The target is a phosphohistidine phosphatase from Rikenellaceae.

Target sequence: MKRLYIVRHGAAQSSFEAGSDFARRLVPAGEERVRAVAEHFAALPEVVFPQRIVSSAAPRAAQTARIWASVLGVGAERYAETAELYRGGPAVYLDTIVRSLPDEVSCAMAVGHNPAVSELLASLTGVPAGEYLMRKGDAACVAFDLPDDARWEELYAAEGEMERYLIAASV

Starting binder: MSLFSFFPISALLSIIRNQIVGEEQFEEILKEMEKQGLSLESPPEELRKFLKENFPEVYDEIFS

Folding the sequences together gives this model.
Amino acid sequence: MKRLYIVRHGAAQSSFEAGSDFARRLVPAGEERVRAVAEHFAALPEVVFPQRIVSSAAPRAAQTARIWASVLGVGAERYAETAELYRGGPAVYLDTIVRSLPDEVSCAMAVGHNPAVSELLASLTGVPAGEYLMRKGDAACVAFDLPDDARWEELYAAEGEMERYLIAASV
Amino acid sequence: MSLFSFFPISALLSIIRNQIVGEEQFEEILKEMEKQGLSLESPPEELRKFLKENFPEVYDEIFS
Repeated sequence: MKRLYIVRHGAAQSSFEAGSDFARRLVPAGEERVRAVAEHFAALPEVVFPQRIVSSAAPRAAQTARIWASVLGVGAERYAETAELYRGGPAVYLDTIVRSLPDEVSCAMAVGHNPAVSELLASLTGVPAGEYLMRKGDAACVAFDLPDDARWEELYAAEGEMERYLIAASV
Repeated sequence: MSLFSFFPISALLSIIRNQIVGEEQFEEILKEMEKQGLSLESPPEELRKFLKENFPEVYDEIFS
């Protein structure tokens, strides 16, 4: 089984407060909510943890990803940030995963922005674009019926099943 | 290169109505669109700019 967690960043400042859209950081309530979601996830029975985390370099996404990494014990050598995920569409997210992850990795997390994360979730699960709109701090797991060591490139043509969806506002 | 950038205005309005706002705020959006001359035939980019300028919280839910 290959698994990809797709996470949208938590609640963040306005662009006015931050000085630019890129510089927007999580607000305190957003940090607290992201931590609550990650801690809830970690306490679930038989949940599969991501072995690697890749995030947009925009501060609001990176802060979200760092909270997840801290709660789940994902070390720095298994963690990456890239500016490409700030403006990239869903294909850029897949390309980044394919380039960044060894095939021996069976479970990974990508942290980013709408609309790309919502479009990616829809594309990977075989539903029309617009079917999902991920909310701030939400996390989804897409599971693929593939060998654990399958090439990540197989996701370009695979259809996965949404194994789990965590609603940040409900945690 | 977001697929949402190519959605017809009707599809984006459906997302807004069904997933982001309540009926009262949706009616307010439609009223402001009419005041500014936006229609279902307008380019989708104009809706994006309209939302950013007039309903930034809605813009943020979709495009951020």

All structures and binding outcomes described here are computed predictions, with no laboratory measurement behind them.

The first candidate, Ser2Asp, leaves predicted affinity about where it was. In the binder's N-terminal loop, Ser2 hydrogen-bonds to target Glu119, and aspartate replaces that bond with a negative charge close to the acidic side chain. The swap looks unfavorable, so its small effect suggests that this contact matters little. The starting binder remains the parent sequence.

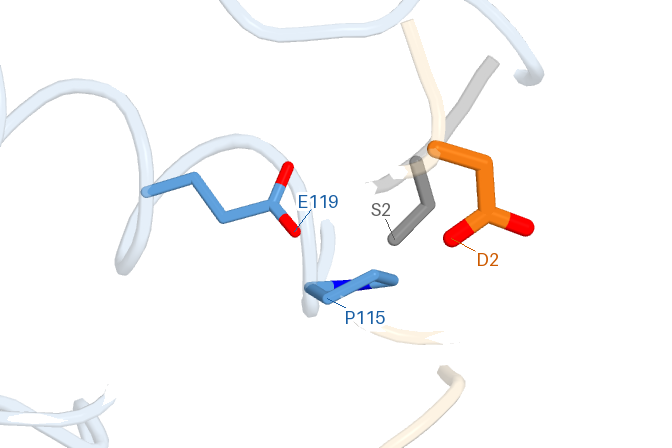
Ser2Asp, with the old side chain in gray, the new one in orange and target Pro115 and Glu119 in blue. Here and below, any dashes link polar atoms that lie close in one sampled model; a bond that most other predictions lack is treated as absent in the text.

Asp60Glu, in the binder's fourth helix, is predicted to be harmless but brings no gain. Both acids form salt bridges with target Arg24 and Lys136 and a backbone hydrogen bond with target Arg8. These flexible basic partners apparently accommodate an extra methylene group. The parent sequence keeps Asp60.

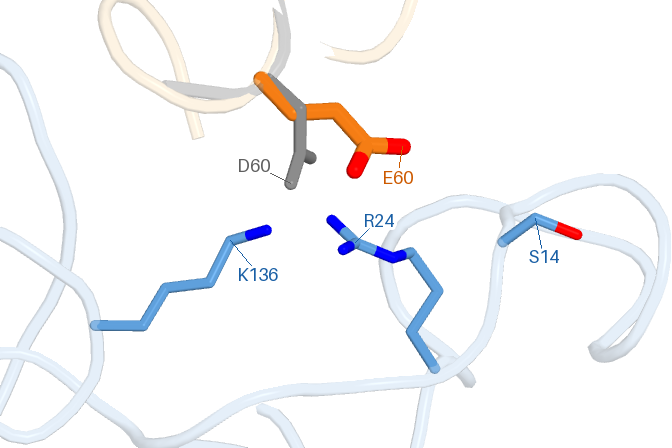
Asp60Glu with target Ser14, Arg24 and Lys136.

With Phe7Met, the modelled interaction gets stronger. The loop phenylalanine rests against target Ala129 and Gly130, while methionine keeps only the Ala129 contact. A flexible side chain may fit these small residues more easily than a rigid ring, though the contacts alone do not explain the gain. Met7 is carried forward.

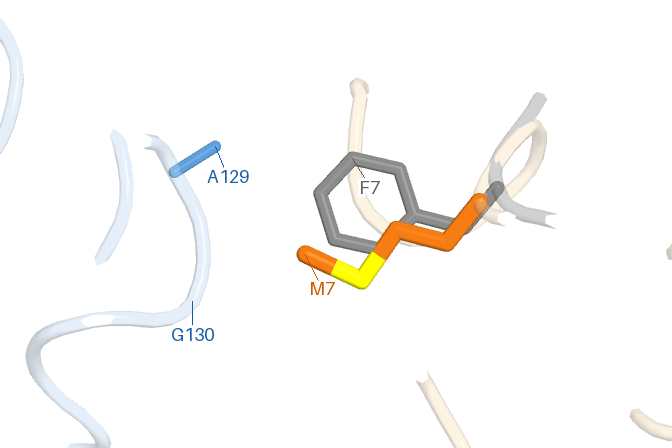
Phe7Met beside target Ala129 and Gly130.

Ser5Arg, in the same loop, is predicted to bind better and joins the parent sequence. Neither serine nor arginine makes a lasting contact with the target. The added charge could act at a distance or alter the loop's shape, but no direct interaction accounts for the result.

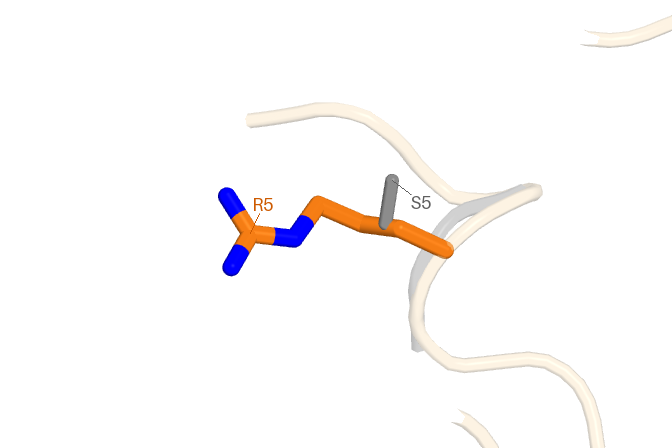
Ser5Arg, with no target residue near enough to be drawn.

Predicted affinity falls sharply with Phe4Ile+Ile62Val, and the pair is dropped. Binder Phe4 lies against target Pro115, Glu119, Gly130 and Leu133. Isoleucine retains the first two contacts and the backbone hydrogen bond to Glu119, while binder Gln19 gains hydrogen bonds to the backbone of target Gly130 and Leu133. In the fourth helix, Ile62 and Val62 alike only graze target Asn114, Pro115 and Leu133. Both changes remove hydrophobic bulk, and this candidate cannot separate their effects.

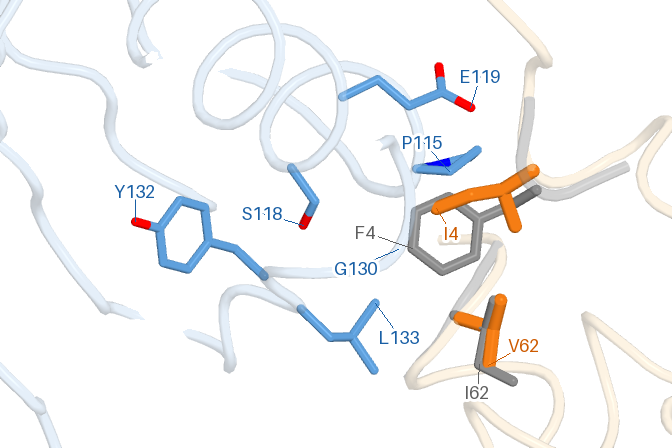
Phe4Ile+Ile62Val, with target residues including Pro115, Glu119, Gly130 and Leu133.

Gln19Thr, in the binder's first helix, is disfavored by the calculation. Threonine preserves the backbone hydrogen bond to target Arg135 and adds packing against target Leu133, but binder Met7 loses its contact with target Ala129. The local gain may come at the expense of the fit nearby, and Gln19 stays.

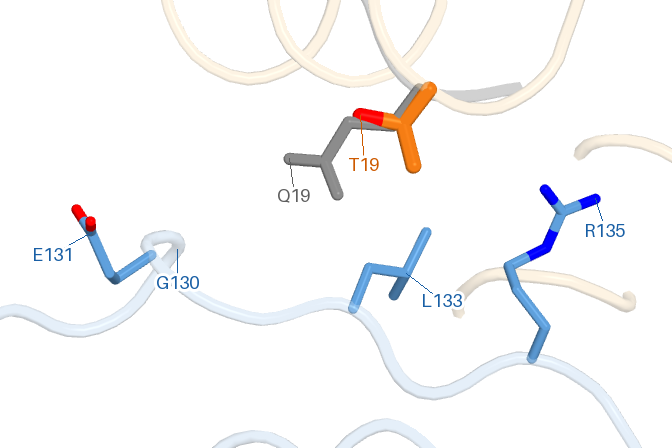
Gln19Thr among target Gly130, Glu131, Leu133 and Arg135.

The modelled interaction gets weaker with the neighboring change, Ile20Val. Binder Ile20 sits against target Leu133, whereas valine, one carbon smaller, only brushes Leu133 and Arg135. Binder Gln19 gains a hydrogen bond to the backbone of target Gly130, but Met7 again parts from target Ala129. The longer isoleucine seems necessary to reach the target's leucine, and it is retained.

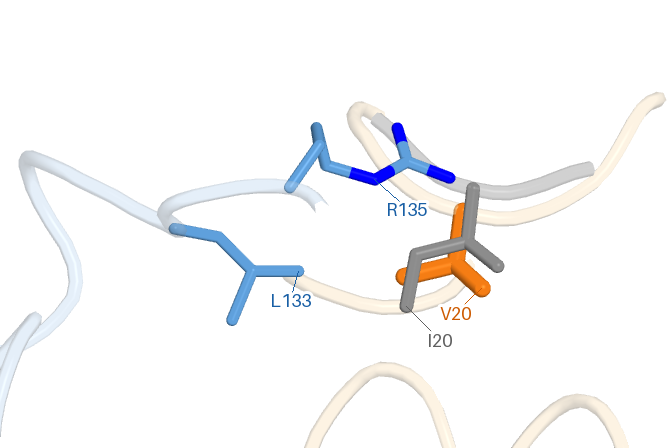
Ile20Val near target Leu133 and Arg135.

Phe4Asn is predicted to be very harmful and is not kept. It places a small polar amide where the binder's ring covered target Pro115, Glu119, Gly130 and Leu133. No reliable bound arrangement emerges, so new contacts cannot be assigned, but the loss of nonpolar surface is a likely cause.

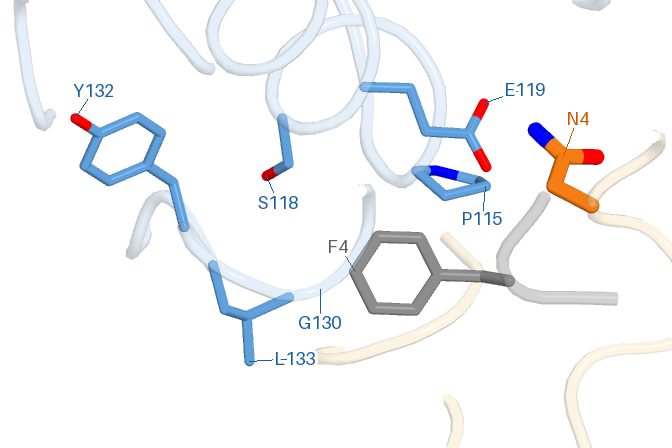
Phe4Asn laid onto the parent's pose, with target residues including Pro115, Glu119 and Leu133.

Glu61Asp, in the fourth helix, is predicted to bind far worse. Binder Glu61 forms salt bridges with target Arg8, Arg135 and Lys136, plus backbone hydrogen bonds with target Arg8 and Asn114. With aspartate, the binder can no longer be placed with confidence. Because the charge is unchanged, reach is the probable issue: unlike position 60, this site appears sensitive to a single methylene group. Glu61 stays.

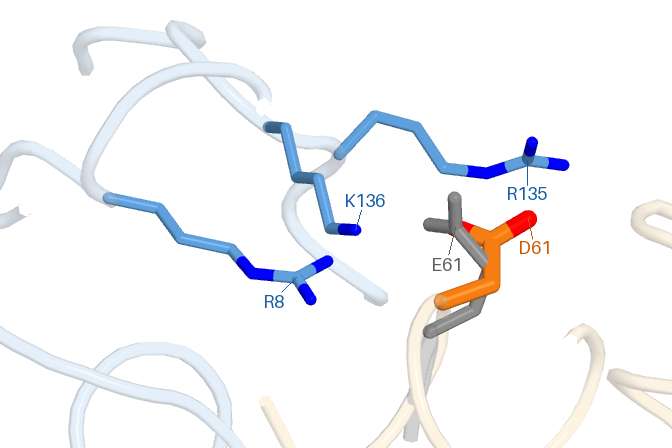
Glu61Asp with target Arg8, Arg135 and Lys136.

The calculation strongly disfavors Glu41Lys+Pro43Ser, leaving the parent sequence as it is. Neither of these binder loop positions steadily touches the target before or after, so contacts offer no explanation. Reversing a charge and removing a rigid proline might disturb the binder's own fold.

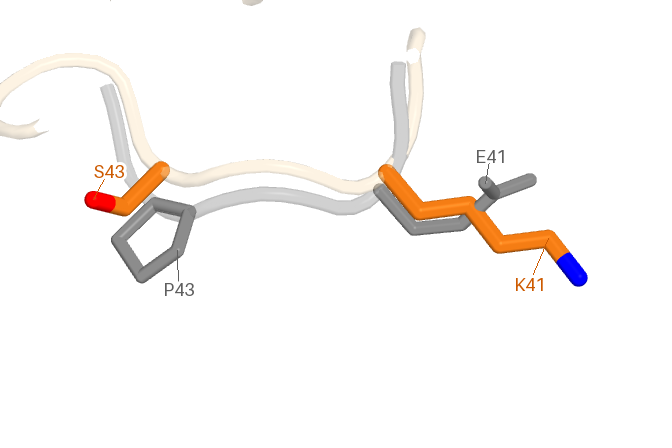
Glu41Lys+Pro43Ser, with no target residue within drawing range.

Phe4Lys+Ser64Met makes the modelled interaction much weaker and is discarded. Lysine brings a charge to the binder's hydrophobic position 4. Methionine removes the hydroxyl of the C-terminal Ser64, a residue that hydrogen-bonds to target Arg24 and Arg60 and has backbone hydrogen bonds with target Arg8 and Asn114. The candidate has no dependable pose, and either change could be responsible.

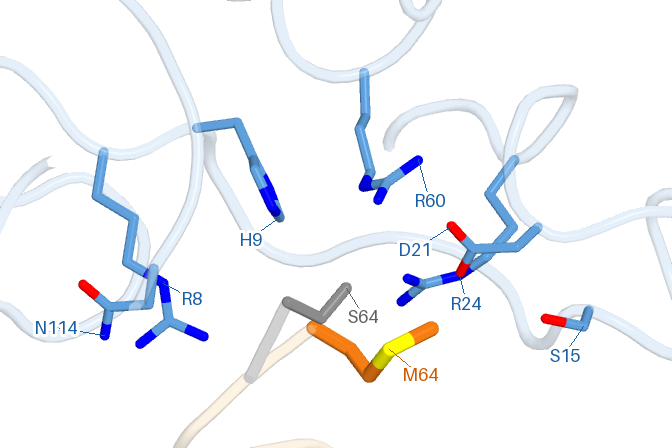
Ser64Met, with target residues including Arg8, His9, Arg24, Arg60 and Asn114.

For Leu3Arg+Phe63Asn, predicted affinity falls steeply. Binder Leu3 rests on target Glu119; arginine instead hydrogen-bonds to the backbone of target Ser123, Leu155 and Ala158 and lies against Leu124 and Tyr156. Binder Phe63 covers target Pro115, which asparagine scarcely reaches. The binder shifts, and its Phe4 leaves target Pro115 and Glu119 for Pro90, Ala91 and Leu94. The new contacts apparently cannot replace the original packing, and neither change is adopted.

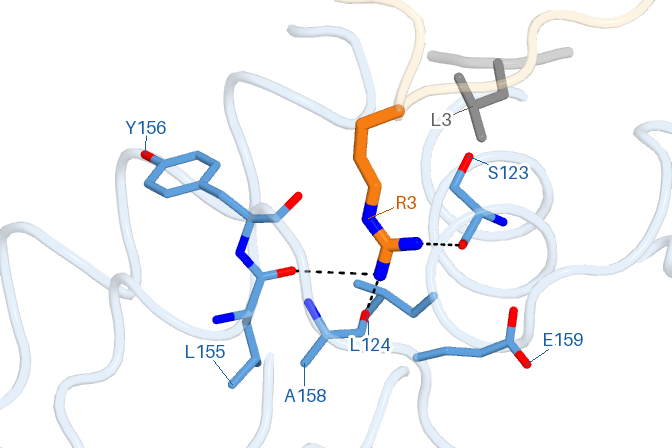
Leu3Arg, with the parent laid onto the new pose, near target Ser123, Leu124, Leu155, Tyr156 and Ala158.

Leu38Ile makes essentially no difference to predicted binding. Neither isomer has a persistent target contact from this binder loop, which fits a neutral exchange of similar side chains. The parent sequence keeps Leu38.

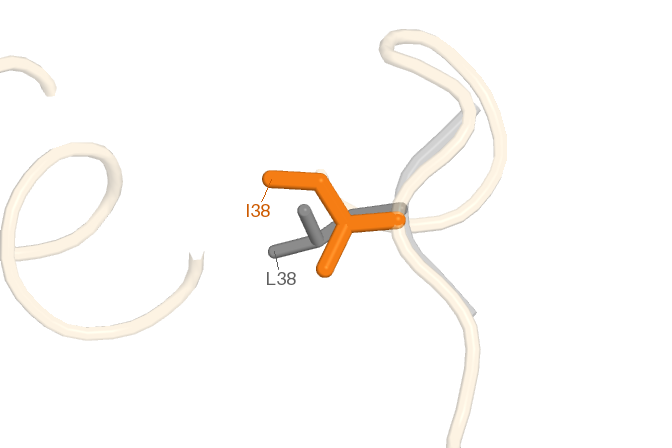
Leu38Ile, with no target residue close enough to show.

Phe4Val+Asp60Lys is predicted to bind much worse and is set aside. Valine offers far less packing surface than binder Phe4, while lysine puts a positive charge where Asp60 paired with target Arg24 and Lys136. Lost packing and charge repulsion are both plausible causes, but the changes come together and yield no trustworthy complex to inspect.

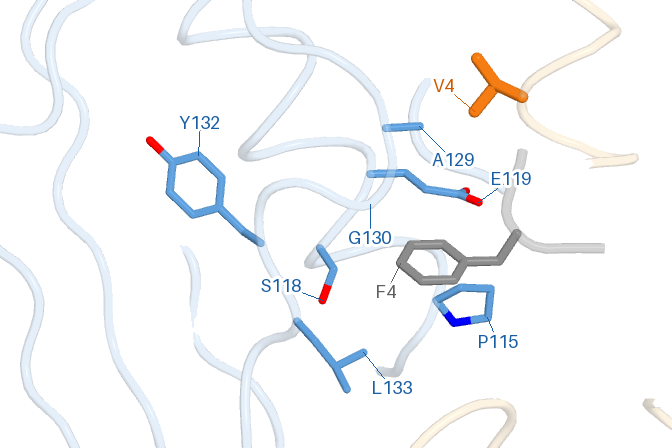
Phe4Val laid onto the parent's pose, with target residues including Pro115, Glu119 and Ala129.

Predicted affinity rises with Phe4Ile+Arg48Ile, and both changes enter the parent sequence. Binder Ile4 keeps the packing against target Pro115 and Glu119 and the backbone hydrogen bond to Glu119, trading Gly130 and Leu133 for Ala129. Binder Met1 also settles against target Ala91 and Leu94. Position 48, in the binder's third helix, has no stable target contact with either residue. Neither change can take sole credit, but isoleucine can evidently serve at position 4. That casts suspicion on Ile62Val in the earlier pairing, unless Arg48Ile is compensating here.

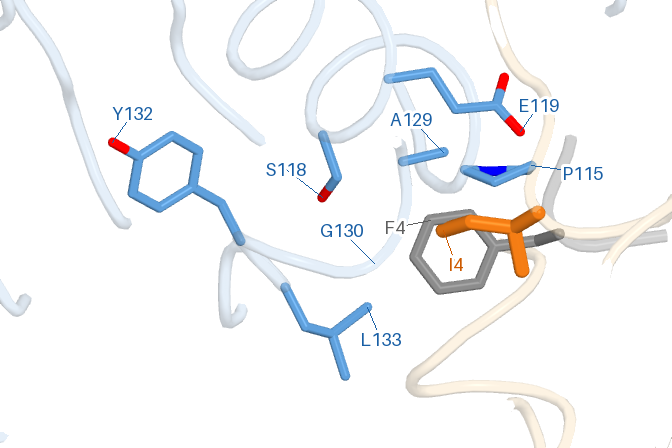
Phe4Ile, with target residues including Pro115, Glu119, Ala129 and Gly130.

Leu3Arg+Phe63Ile is heavily disfavored by the calculation and is not taken up. In the parent sequence, Leu3 lies against target Pro90 and Glu119, and Phe63 against target Pro115. With a charged residue at one site and a smaller, branched one at the other, no convincing binding mode is found. Both candidates that alter Phe63 also carry Leu3Arg, so the two positions' contributions remain entangled.

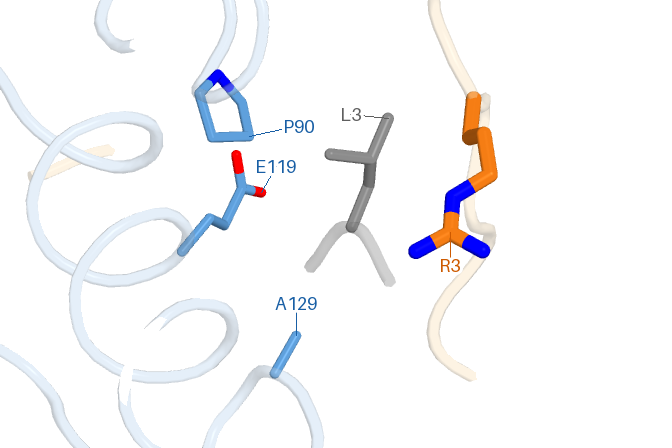
Leu3Arg laid onto the parent's pose, with target Pro90, Glu119 and Ala129.

The best design overall carries Phe4Ile+Ser5Arg+Phe7Met+Arg48Ile. It is predicted to bind far better than the starting binder, and its interface is modelled with confidence.

Final binder: MSLIRFMPISALLSIIRNQIVGEEQFEEILKEMEKQGLSLESPPEELIKFLKENFPEVYDEIFS

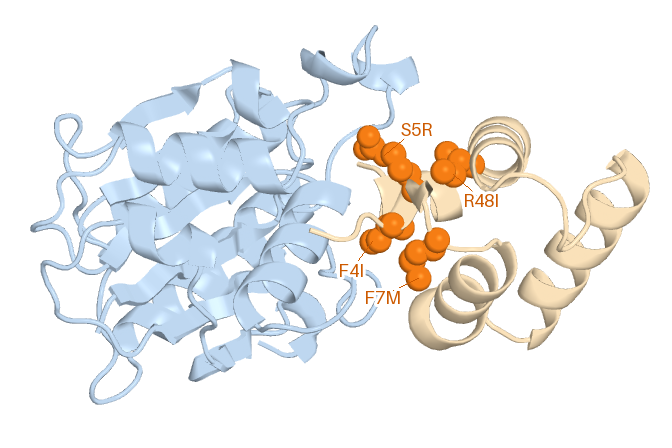
The final complex, with the target in pale blue, the binder in pale orange and side chains that differ from the start as orange spheres.

The predictions favor a binder whose acidic, polar C-terminus meets the target's cluster of basic residues. Binder position 61 needs glutamate, probably for its reach to target Arg8, Arg135 and Lys136, while position 60 accepts either acid opposite target Arg24 and Lys136. Binder Ser64, bonded to target Arg24 and Arg60, and binder Phe63, against target Pro115, are worth keeping along with Ile62, although none of them is changed in isolation.

Elsewhere the predictions favor mostly nonpolar side chains. Binder position 4 suits a sizeable hydrophobic residue, isoleucine or phenylalanine, against target Pro115 and Glu119, with binder Met1 and Leu3 extending the packing toward target Pro90. Methionine is preferred to phenylalanine at position 7, which touches target Gly130 in the final model. The first helix does best with Gln19 by target Arg135 and Ile20 on target Leu133. Binder Arg5 is favored without any steady contact, and Ile48 is supported only in combination with Ile4.

The calculations argue against shortening binder Glu61 or Ile20, putting threonine at position 19, or making position 4 polar. On the less certain evidence of paired changes, they also discourage a positive charge at binder position 3 or 60, and altering Glu41 and Pro43 together, even though neither holds on to the target.